# Fitting a minibinder to a fibronectin type-III domain-containing protein

The starting design was an 80-residue minibinder that sat on its target through strands 3, 4 and 5 and the loops beside them. The target was a fibronectin type-III domain-containing protein from Micromonosporaceae; the sequence below may be one domain of it. Every structure and every shift in binding described here came from computation, not from an experiment, so whether any of these designs binds is unknown.

Target sequence: MTEPVAHAAGQAGRQAAVQAVLEVRESTSTSVRLIWSEAAPRSEYEVDVDGKTIARTTATRARLIGLRPDRKYQVTIRSTAGYAARALAQSAPAGRPAANSWFVLKNSLTGGAADLYAARTANGTPLTLGSADGGSQQQWKLVPAGNDSFSLQSRATGKCVVPLGGNPVAGAPLVQGDCAAAGSERWKLFATDHGFSLRTSGGDLTAGVGEQRFGTARLLVLQRPEQARHQSWTAVPG

Starting design: MITAEEFVREFLEEYADEGIDARSFREYFERHRDDFRVRRLDENSMLLIDENGEELFVYLSEDGFLALRVRGKWLLFEGP

Modelled complex:
Amino acid sequence: MTEPVAHAAGQAGRQAAVQAVLEVRESTSTSVRLIWSEAAPRSEYEVDVDGKTIARTTATRARLIGLRPDRKYQVTIRSTAGYAARALAQSAPAGRPAANSWFVLKNSLTGGAADLYAARTANGTPLTLGSADGGSQQQWKLVPAGNDSFSLQSRATGKCVVPLGGNPVAGAPLVQGDCAAAGSERWKLFATDHGFSLRTSGGDLTAGVGEQRFGTARLLVLQRPEQARHQSWTAVPG
Amino acid sequence: MITAEEFVREFLEEYADEGIDARSFREYFERHRDDFRVRRLDENSMLLIDENGEELFVYLSEDGFLALRVRGKWLLFEGP
Repeated sequence: MTEPVAHAAGQAGRQAAVQAVLEVRESTSTSVRLIWSEAAPRSEYEVDVDGKTIARTTATRARLIGLRPDRKYQVTIRSTAGYAARALAQSAPAGRPAANSWFVLKNSLTGGAADLYAARTANGTPLTLGSADGGSQQQWKLVPAGNDSFSLQSRATGKCVVPLGGNPVAGAPLVQGDCAAAGSERWKLFATDHGFSLRTSGGDLTAGVGEQRFGTARLLVLQRPEQARHQSWTAVPG
Repeated sequence: MITAEEFVREFLEEYADEGIDARSFREYFERHRDDFRVRRLDENSMLLIDENGEELFVYLSEDGFLALRVRGKWLLFEGP
């Protein structure tokens, strides 16, 4: 946070004390970056979170990962040279949209918006990545569906995002279909380092950017989760 | 008798210049209807099952989109 300050100790031990500084930066919903002042050359540091040592390092920086969103963590960096630095780390909120609110669903890797291809209205119209254009075909709503799950509904058509063919398998294109139809998919949201993922109700498949194009745009498809940035999304209020 | 894979390959070859979509698929399928057992899944989807039991999933949208799945591979065509 502030500059390190060296200042004199008391009379008997009259040594300039290096003030221990721990900065918390670059907070996301699941991580923070820690940067601390060096105690002495070749020092080893313990990284404590909420009183539990979670890592040891000789570095003066670390990325604390695996945090829950919107939580406070007490971080202490302790060195073998008697140095200790302490800060409060705050993870960011999850960044997911409120239920029943319209939003643009932006891909965390590409910045593109989830889009109903060519603004078509029929069942089976694929979802693709498009440049954000403000159109209702790029606006979505989470409609509660029980058990902390949601239907993902189009503003343009009122239809829901479902896997083509009605069976959620890896590689299946995502398309619009009737929200109440047998086999319609319910989605669960899980925090990621760059937003949230949209998982099938079983949690074993996620919405991501496929390699195949439809027209000039990339398809959105179900995939096995691999913590890839293209499988992460943010919601921008519509 | 033609397999599901051969049917798809020949369809794509025959209609490469004319355009591959729901309409051209319907035209080609009508000429080969007797080669398959047909199971309708809903108003837009069907399975074509060849003599060996191999399945071709077919989706035909009203807007002309065509989706085919055979041997776990998806082929999607945007139509006109």

In the starting model, the binder's Trp74 and Leu76, on strand 5, covered a mostly nonpolar patch of the target: Trp74 lay against Leu164, Ala172 and Pro173, and Leu76 against Pro173, Phe214 and Leu219. On strand 3, binder Phe57 rested on target Gly165, while Tyr59 met Gly124 and Leu164 and hydrogen-bonded to the backbone of Asn123 and Gly124. Phe65, on strand 4, sat among target Arg120, Gly124, Thr125, Pro126 and Phe214. Of the loop residues, Asp63 touched target Ala122, and Glu78 hydrogen-bonded to Tyr117 and contacted Phe214, its backbone also bonding to Arg120.

## Strand 5: positions 74 and 76

Round 1 tested p.Trp74Leu/p.Pro80Asp on the starting design. The pair was computed to be unfavorable, and the starting design remained the running best. Trp74 had covered target Leu164, Ala172 and Pro173, while Pro80, at the chain end, had only grazed Arg120. The model gave no dependable placement for either replacement. Leucine is smaller than tryptophan and has no aromatic ring, which may have left the nonpolar patch less well covered, but the two mutations were not separated.

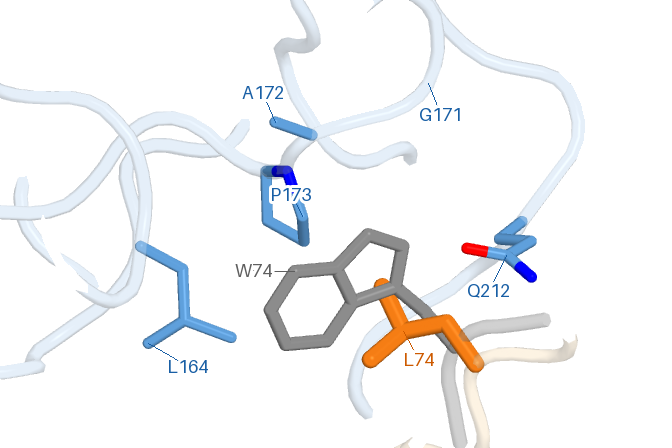
Close-up of p.Trp74Leu, with the old side chain gray, the new one orange and target residues Leu164, Gly171, Ala172, Pro173 and Gln212 blue. In every panel, a dashed line is a polar contact in that particular model; the text counts only contacts that most of the models share.

Round 2 tested p.Leu76Tyr alone. Predicted affinity rose by a large margin, and the mutation was carried forward. Leu76 had touched target Pro173, Phe214 and Leu219. Tyr76 kept the first two, gave up Leu219, reached Pro126 and Leu164, and hydrogen-bonded through its side chain to the backbone of Gly124. Elsewhere, binder Asp63 gained a salt bridge with target Arg120, and the backbone bond from Glu78 to Arg120 was lost. Tyrosine probably suited this spot because it combines a broad ring with a polar hydroxyl.

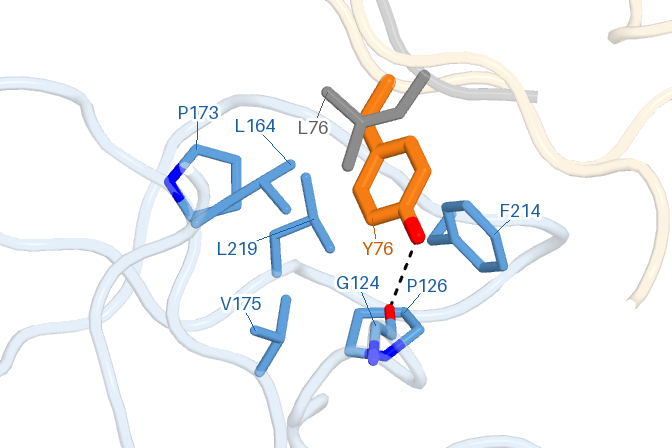
Close-up of p.Leu76Tyr, with target residues Gly124, Pro126, Leu164, Pro173, Val175, Phe214 and Leu219 drawn.

## Strands 3 and 4 alongside strand 5

Round 3 tested p.Phe57Tyr/p.Phe65Ile/p.Tyr76Lys on the running best. The combination was strongly disfavored by the calculation and was dropped. Before it, Phe57 had made slight contact with target Gly165, Phe65 had rested on Pro126 and Phe214, and Tyr76 had held its place among Pro126, Leu164, Pro173 and Phe214. None of the three new side chains was placed with confidence. Lysine's positive charge was probably a poor match for those nonpolar neighbors, though the round could not assign blame.

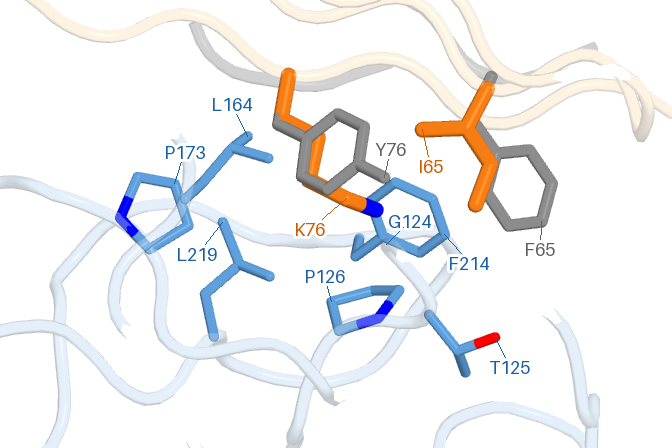
Close-up of p.Tyr76Lys and p.Phe65Ile, the variant laid onto the earlier design's pose, with target residues Gly124, Thr125, Pro126, Leu164, Pro173, Phe214 and Leu219 drawn.

Round 4 tested p.Tyr59Arg/p.Tyr76Met. It underperformed the running best in silico by a wide margin, so both tyrosines stayed. Tyr59 had hydrogen-bonded to the backbone of target Asn123 and lain against Gly124 and Leu164; Tyr76 had bonded to the backbone of Gly124. The modelled position of the variant was too uncertain to show what replaced these contacts. Methionine is nonpolar and cannot make Tyr76's side-chain hydrogen bond, a likely part of the loss, but the share due to Arg59 is unknown.

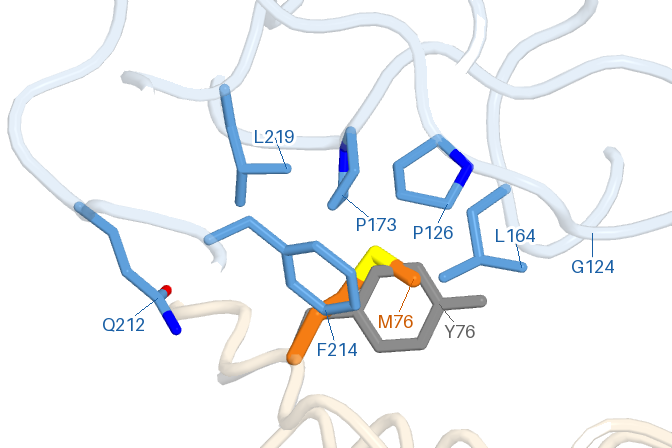
Close-up of p.Tyr76Met, with target residues Gly124, Pro126, Leu164, Pro173, Gln212, Phe214 and Leu219 drawn.

Round 5 tested p.Tyr59Phe/p.Phe65Val. Predicted affinity fell sharply, and the running best was unchanged. Phe59 retained an aromatic ring but had no hydroxyl with which to replace the bond to target Asn123. Val65 was much smaller than the phenylalanine that had covered Pro126 and Phe214. Either change could plausibly have hurt; the model located neither residue reliably, and the round did not test them apart.

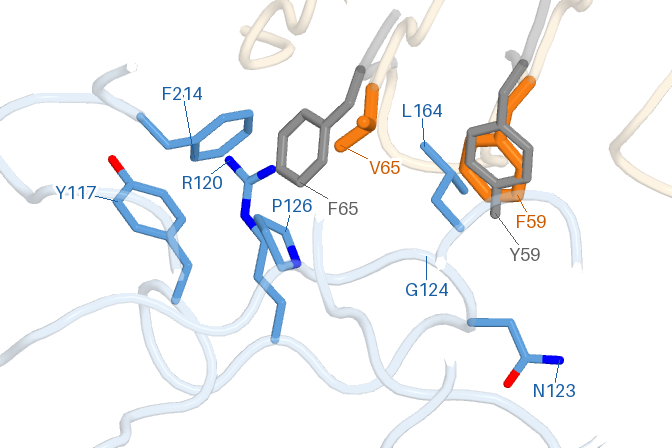
Close-up of p.Tyr59Phe and p.Phe65Val, with target residues Tyr117, Arg120, Asn123, Gly124, Pro126, Leu164 and Phe214 drawn.

Round 6 tested p.Trp74Tyr/p.Tyr76His. The predicted effect was strongly negative, and neither mutation was kept. In the running best, Trp74 spanned target Leu164, Gly171, Ala172 and Pro173, next to the patch held by Tyr76. Both replacements were aromatic, yet no trustworthy arrangement emerged for them. Each ring was smaller than the one it replaced, so reduced coverage is a reasonable inference, with the two effects still entangled.

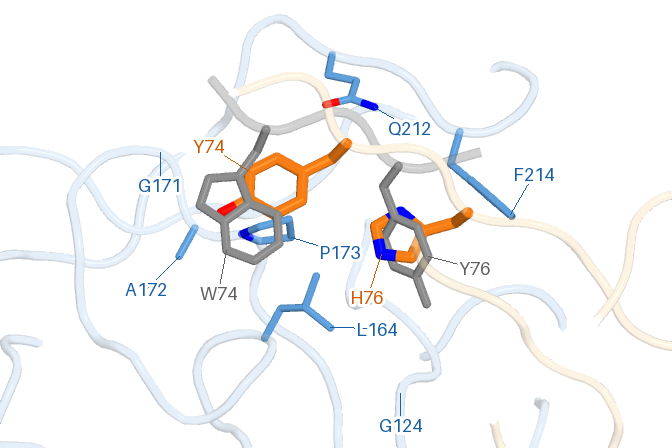
Close-up of p.Tyr76His and p.Trp74Tyr, with target residues Gly124, Leu164, Gly171, Ala172, Pro173, Gln212 and Phe214 drawn.

Round 7 tested p.Trp74Arg/p.Glu78Arg. This pair, too, was computed to be highly unfavorable, and the running best stood. Trp74 had kept the same four target neighbors, and Glu78 had hydrogen-bonded to Tyr117 while touching Phe214. The new contacts could not be read with any assurance. Arg74 would have set a charge where a large nonpolar ring had been, which probably suited Leu164, Ala172 and Pro173 poorly; the effect of Arg78 was not isolated.

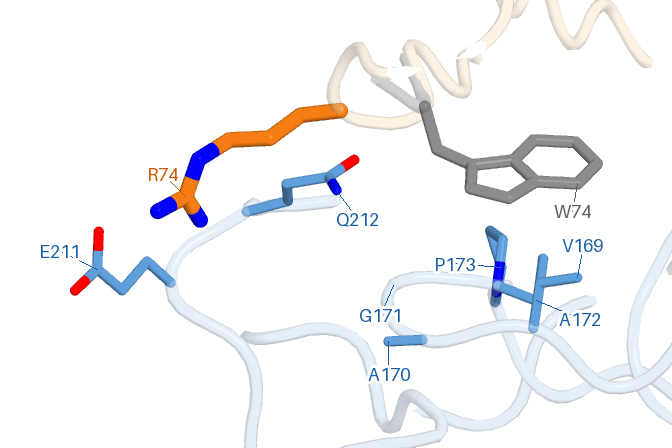
Close-up of p.Trp74Arg, the variant laid onto the earlier design's pose, with target residues Val169, Ala170, Gly171, Ala172, Pro173, Glu211 and Gln212 drawn.

## Positions 70 and 77, and the loop at 78

Round 8 tested p.Val70Phe/p.Phe77Tyr. The pair outperformed the running best in silico by a plain margin, and both mutations were carried forward. Position 70, on strand 4, had no lasting contact with the target before or after. Position 77, on strand 5, made only light contact with target Phe214 in both designs. The contacts therefore do not explain the gain, and it cannot be credited to one mutation over the other.

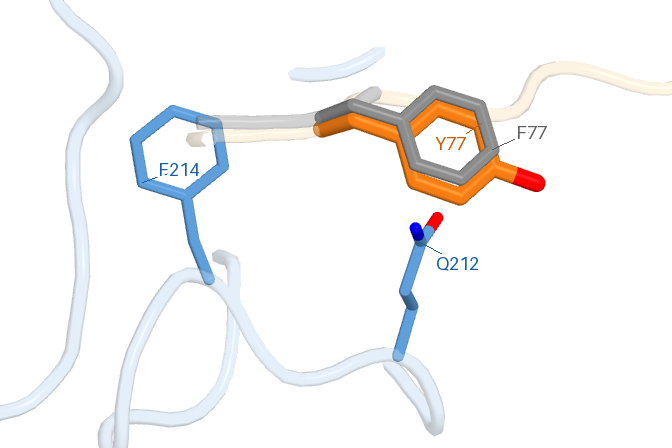
Close-up of p.Phe77Tyr, with target residues Gln212 and Phe214 drawn.

Round 9 tested p.Glu78Pro alone. Predicted affinity dropped by a large margin, and Glu78 was retained. Pro78 still covered target Tyr117 and Phe214, and the backbones of Pro78 and Pro80 now bonded to Arg120, although the side-chain bond to Tyr117 was gone. Farther off, Asp63 lost its salt bridge with Arg120, and Tyr76 exchanged its bond to the Gly124 backbone for one to Gly171, leaving Pro126 and gaining Leu219. The cost may have come from these displaced contacts more than from position 78 itself.

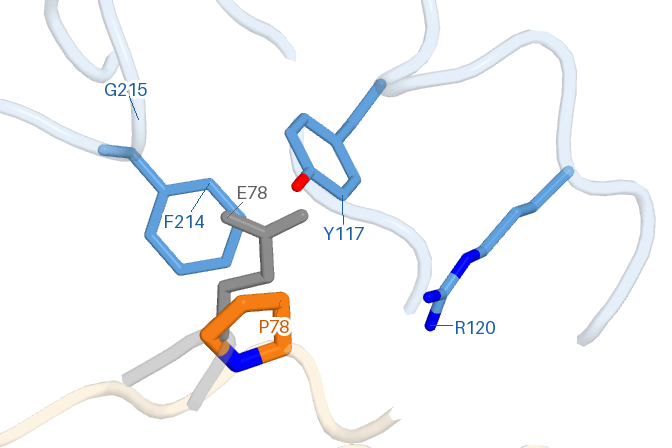
Close-up of p.Glu78Pro, with target residues Tyr117, Arg120, Phe214 and Gly215 drawn.

Round 10 tested p.Phe65Leu/p.Glu78Gln. The calculation strongly disfavored the pair, and the running best did not change. Phe65 had been resting on target Tyr117, Pro126 and Phe214, with Glu78 bonded to Tyr117 nearby. The variant had no reliable modelled contacts to compare. Leucine is nonpolar but lacks phenylalanine's aromatic ring, a plausible source of the loss, although removing the charge at position 78 may also have contributed.

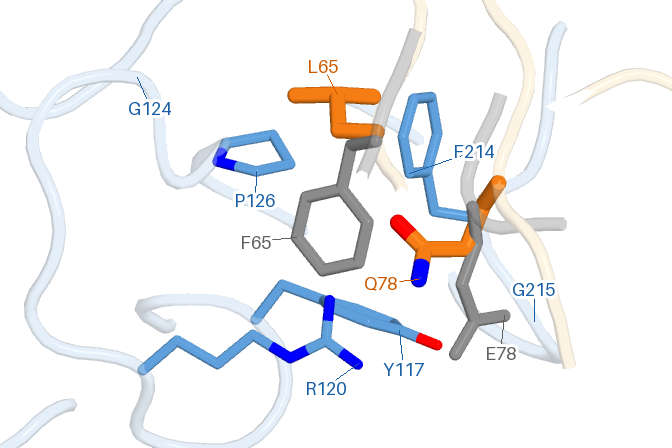
Close-up of p.Glu78Gln and p.Phe65Leu, with target residues Tyr117, Arg120, Gly124, Pro126, Phe214 and Gly215 drawn.

## Position 76 and the loop at 63

Round 11 tested p.Tyr76Phe alone. The predicted effect was negative and large, so Tyr76 remained. Phe76 lost the side-chain bond to the backbone of target Gly124, the backbone bond to Gln212, and contact with Pro126, Leu164 and Phe214. It lay instead against Pro173, Gln212 and Leu219, and Asp63's salt bridge with Arg120 also disappeared. Since the two side chains differ only by a hydroxyl, that group was probably what held Tyr76 in place.

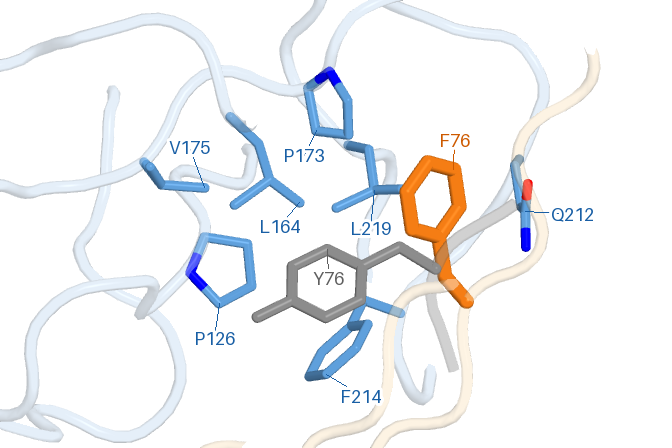
Close-up of p.Tyr76Phe, with target residues Pro126, Leu164, Pro173, Val175, Gln212, Phe214 and Leu219 drawn.

Round 12 tested p.Asp63Ser/p.Arg69Leu/p.Leu75Phe. The trio was far less favorable by computation than the running best, and none of it was kept. Asp63 had paired with target Arg120 in a salt bridge, whereas Arg69 and Leu75 had met Val169 and Gln212 only in passing. No firm placement was obtained for the replacements. Serine has no charge to offer Arg120, which may account for some of the loss; the other two mutations leave that open.

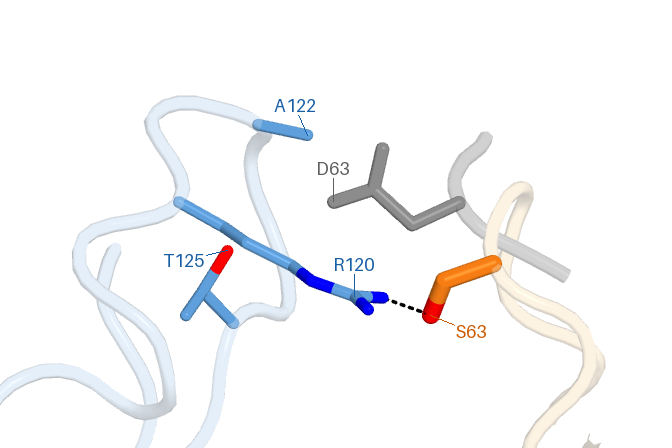
Close-up of p.Asp63Ser, with target residues Arg120, Ala122 and Thr125 drawn.

Round 13 tested p.Arg69Ile/p.Trp74Gln/p.Tyr77Leu. It trailed the running best badly in predicted affinity and was set aside. Of the three original residues, only Trp74 had made extensive contact, across target Leu164, Gly171, Ala172 and Pro173. The variant's own contacts were unclear. Glutamine is polar and has no ring, so it was probably a weak substitute there, but three simultaneous mutations prevent a firm attribution.

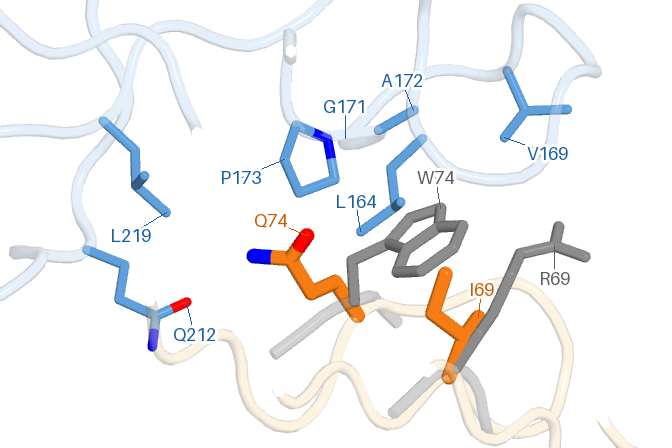
Close-up of p.Trp74Gln and p.Arg69Ile, the variant laid onto the earlier design's pose, with target residues Leu164, Val169, Gly171, Ala172, Pro173, Gln212 and Leu219 drawn.

## Strand 3 and the surrounding positions

Round 14 tested p.Tyr59Trp/p.Arg69Leu. The pair was computed to be much worse than the running best, and Tyr59 and Arg69 stayed. Trp59 still lay against target Gly124 and Leu164 but no longer bonded to the Asn123 backbone. Leu69 lost the slight contact with Val169, while binder Ala67 gained one with Leu164. The missing hydrogen bond is the likeliest visible cause, though Leu69 may have played a part.

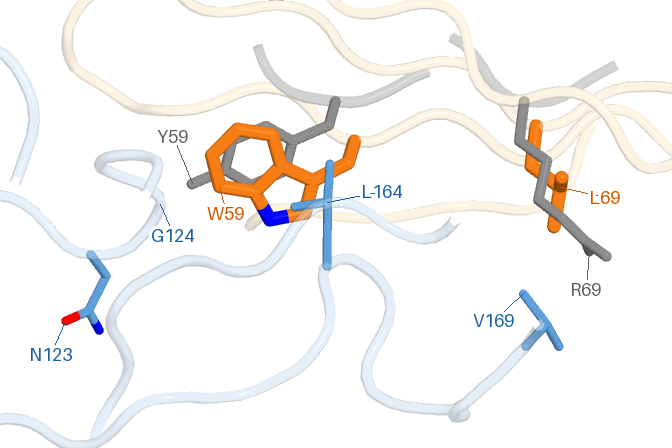
Close-up of p.Tyr59Trp and p.Arg69Leu, with target residues Asn123, Gly124, Leu164 and Val169 drawn.

Round 15 tested p.Asn44Asp/p.Glu51Arg/p.Glu78Pro. The combination was favored by the calculation, plainly though not dramatically, and all three mutations were carried forward. Pro78 kept its contact with target Tyr117 and Phe214 without the former side-chain bond. Positions 44 and 51, both in loops, had no steady contact with the target before or after. The same proline had scored poorly by itself on this same running best, so its predicted effect depended on its companions, for reasons the contacts do not show.

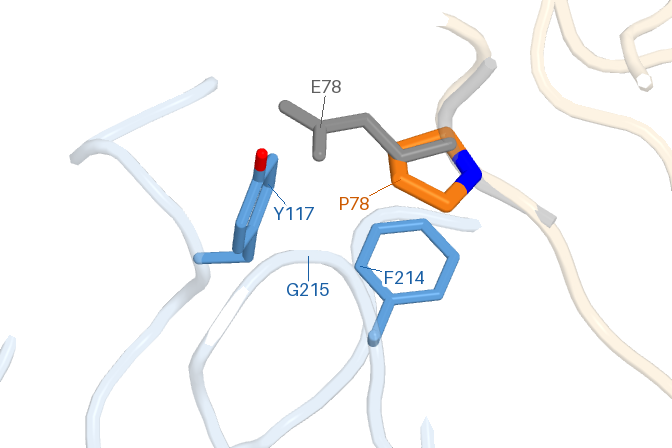
Close-up of p.Glu78Pro, with target residues Tyr117, Phe214 and Gly215 drawn.

Round 16 tested p.Tyr28Phe/p.Phe57Tyr. Predicted affinity rose again by a plain margin, and both mutations joined the running best. Position 28, on helix 2, stayed clear of the target, and position 57 made the same marginal contact with target Gly165 as before. Nothing at the interface accounts for the gain, and neither mutation can claim it alone.

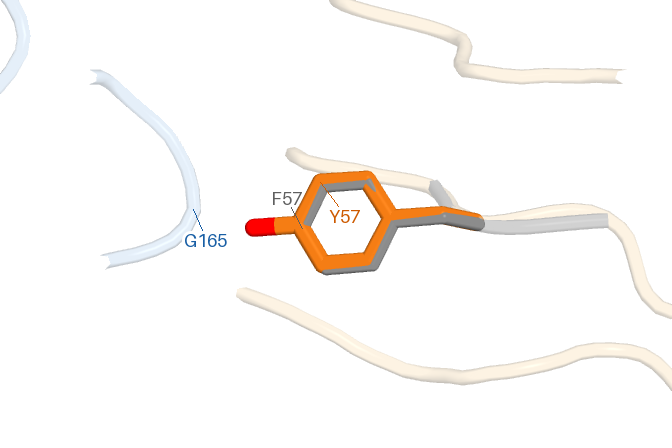
Close-up of p.Phe57Tyr, with target residue Gly165 drawn.

## The final design and what the target wanted

The design from round 16 was the overall best, with a predicted affinity far above that of the starting design.

Final design: MITAEEFVREFLEEYADEGIDARSFREFFERHRDDFRVRRLDEDSMLLIDRNGEELYVYLSEDGFLALRFRGKWLYYPGP

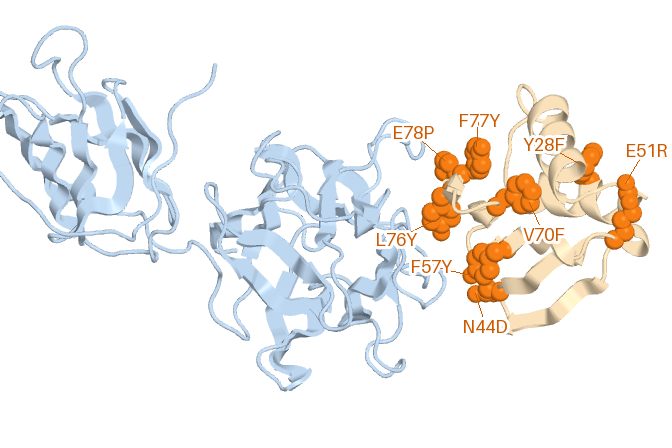
The whole final complex, with the target pale blue, the binder pale orange and the side chains that differ from the starting design shown as orange spheres.

The predictions favored a binder that met this target with large aromatic side chains, some of them also able to hydrogen-bond. The clearest case was position 76. Tyrosine far outperformed both leucine and phenylalanine in silico when each was compared alone, which supports a need for both ring and hydroxyl beside target Gly124, Pro126, Leu164, Pro173 and Phe214. Lysine, methionine and histidine also fared badly there, but always with other mutations.

Position 74 appeared to want tryptophan against target Leu164, Gly171, Ala172 and Pro173: leucine, tyrosine, arginine and glutamine all appeared in disfavored combinations. Tyrosine at 59, bonded to the Asn123 backbone, and phenylalanine at 65, near Tyr117, Pro126 and Phe214, had similar support, again only from combined mutations. An acidic residue at 63 made sense opposite Arg120, though its one replacement was never tested alone.

Position 78 called for caution, because proline was unfavorable alone and favorable in company. The gains involving positions 28, 44, 51, 57, 70 and 77 had no visible explanation at the interface, so they are better read as results for whole combinations than as rules. What the predictions advised avoiding was trimming the aromatic residues at 59, 65, 74 and 76, placing a charge among the target's nonpolar residues, or giving up the hydroxyl at 76.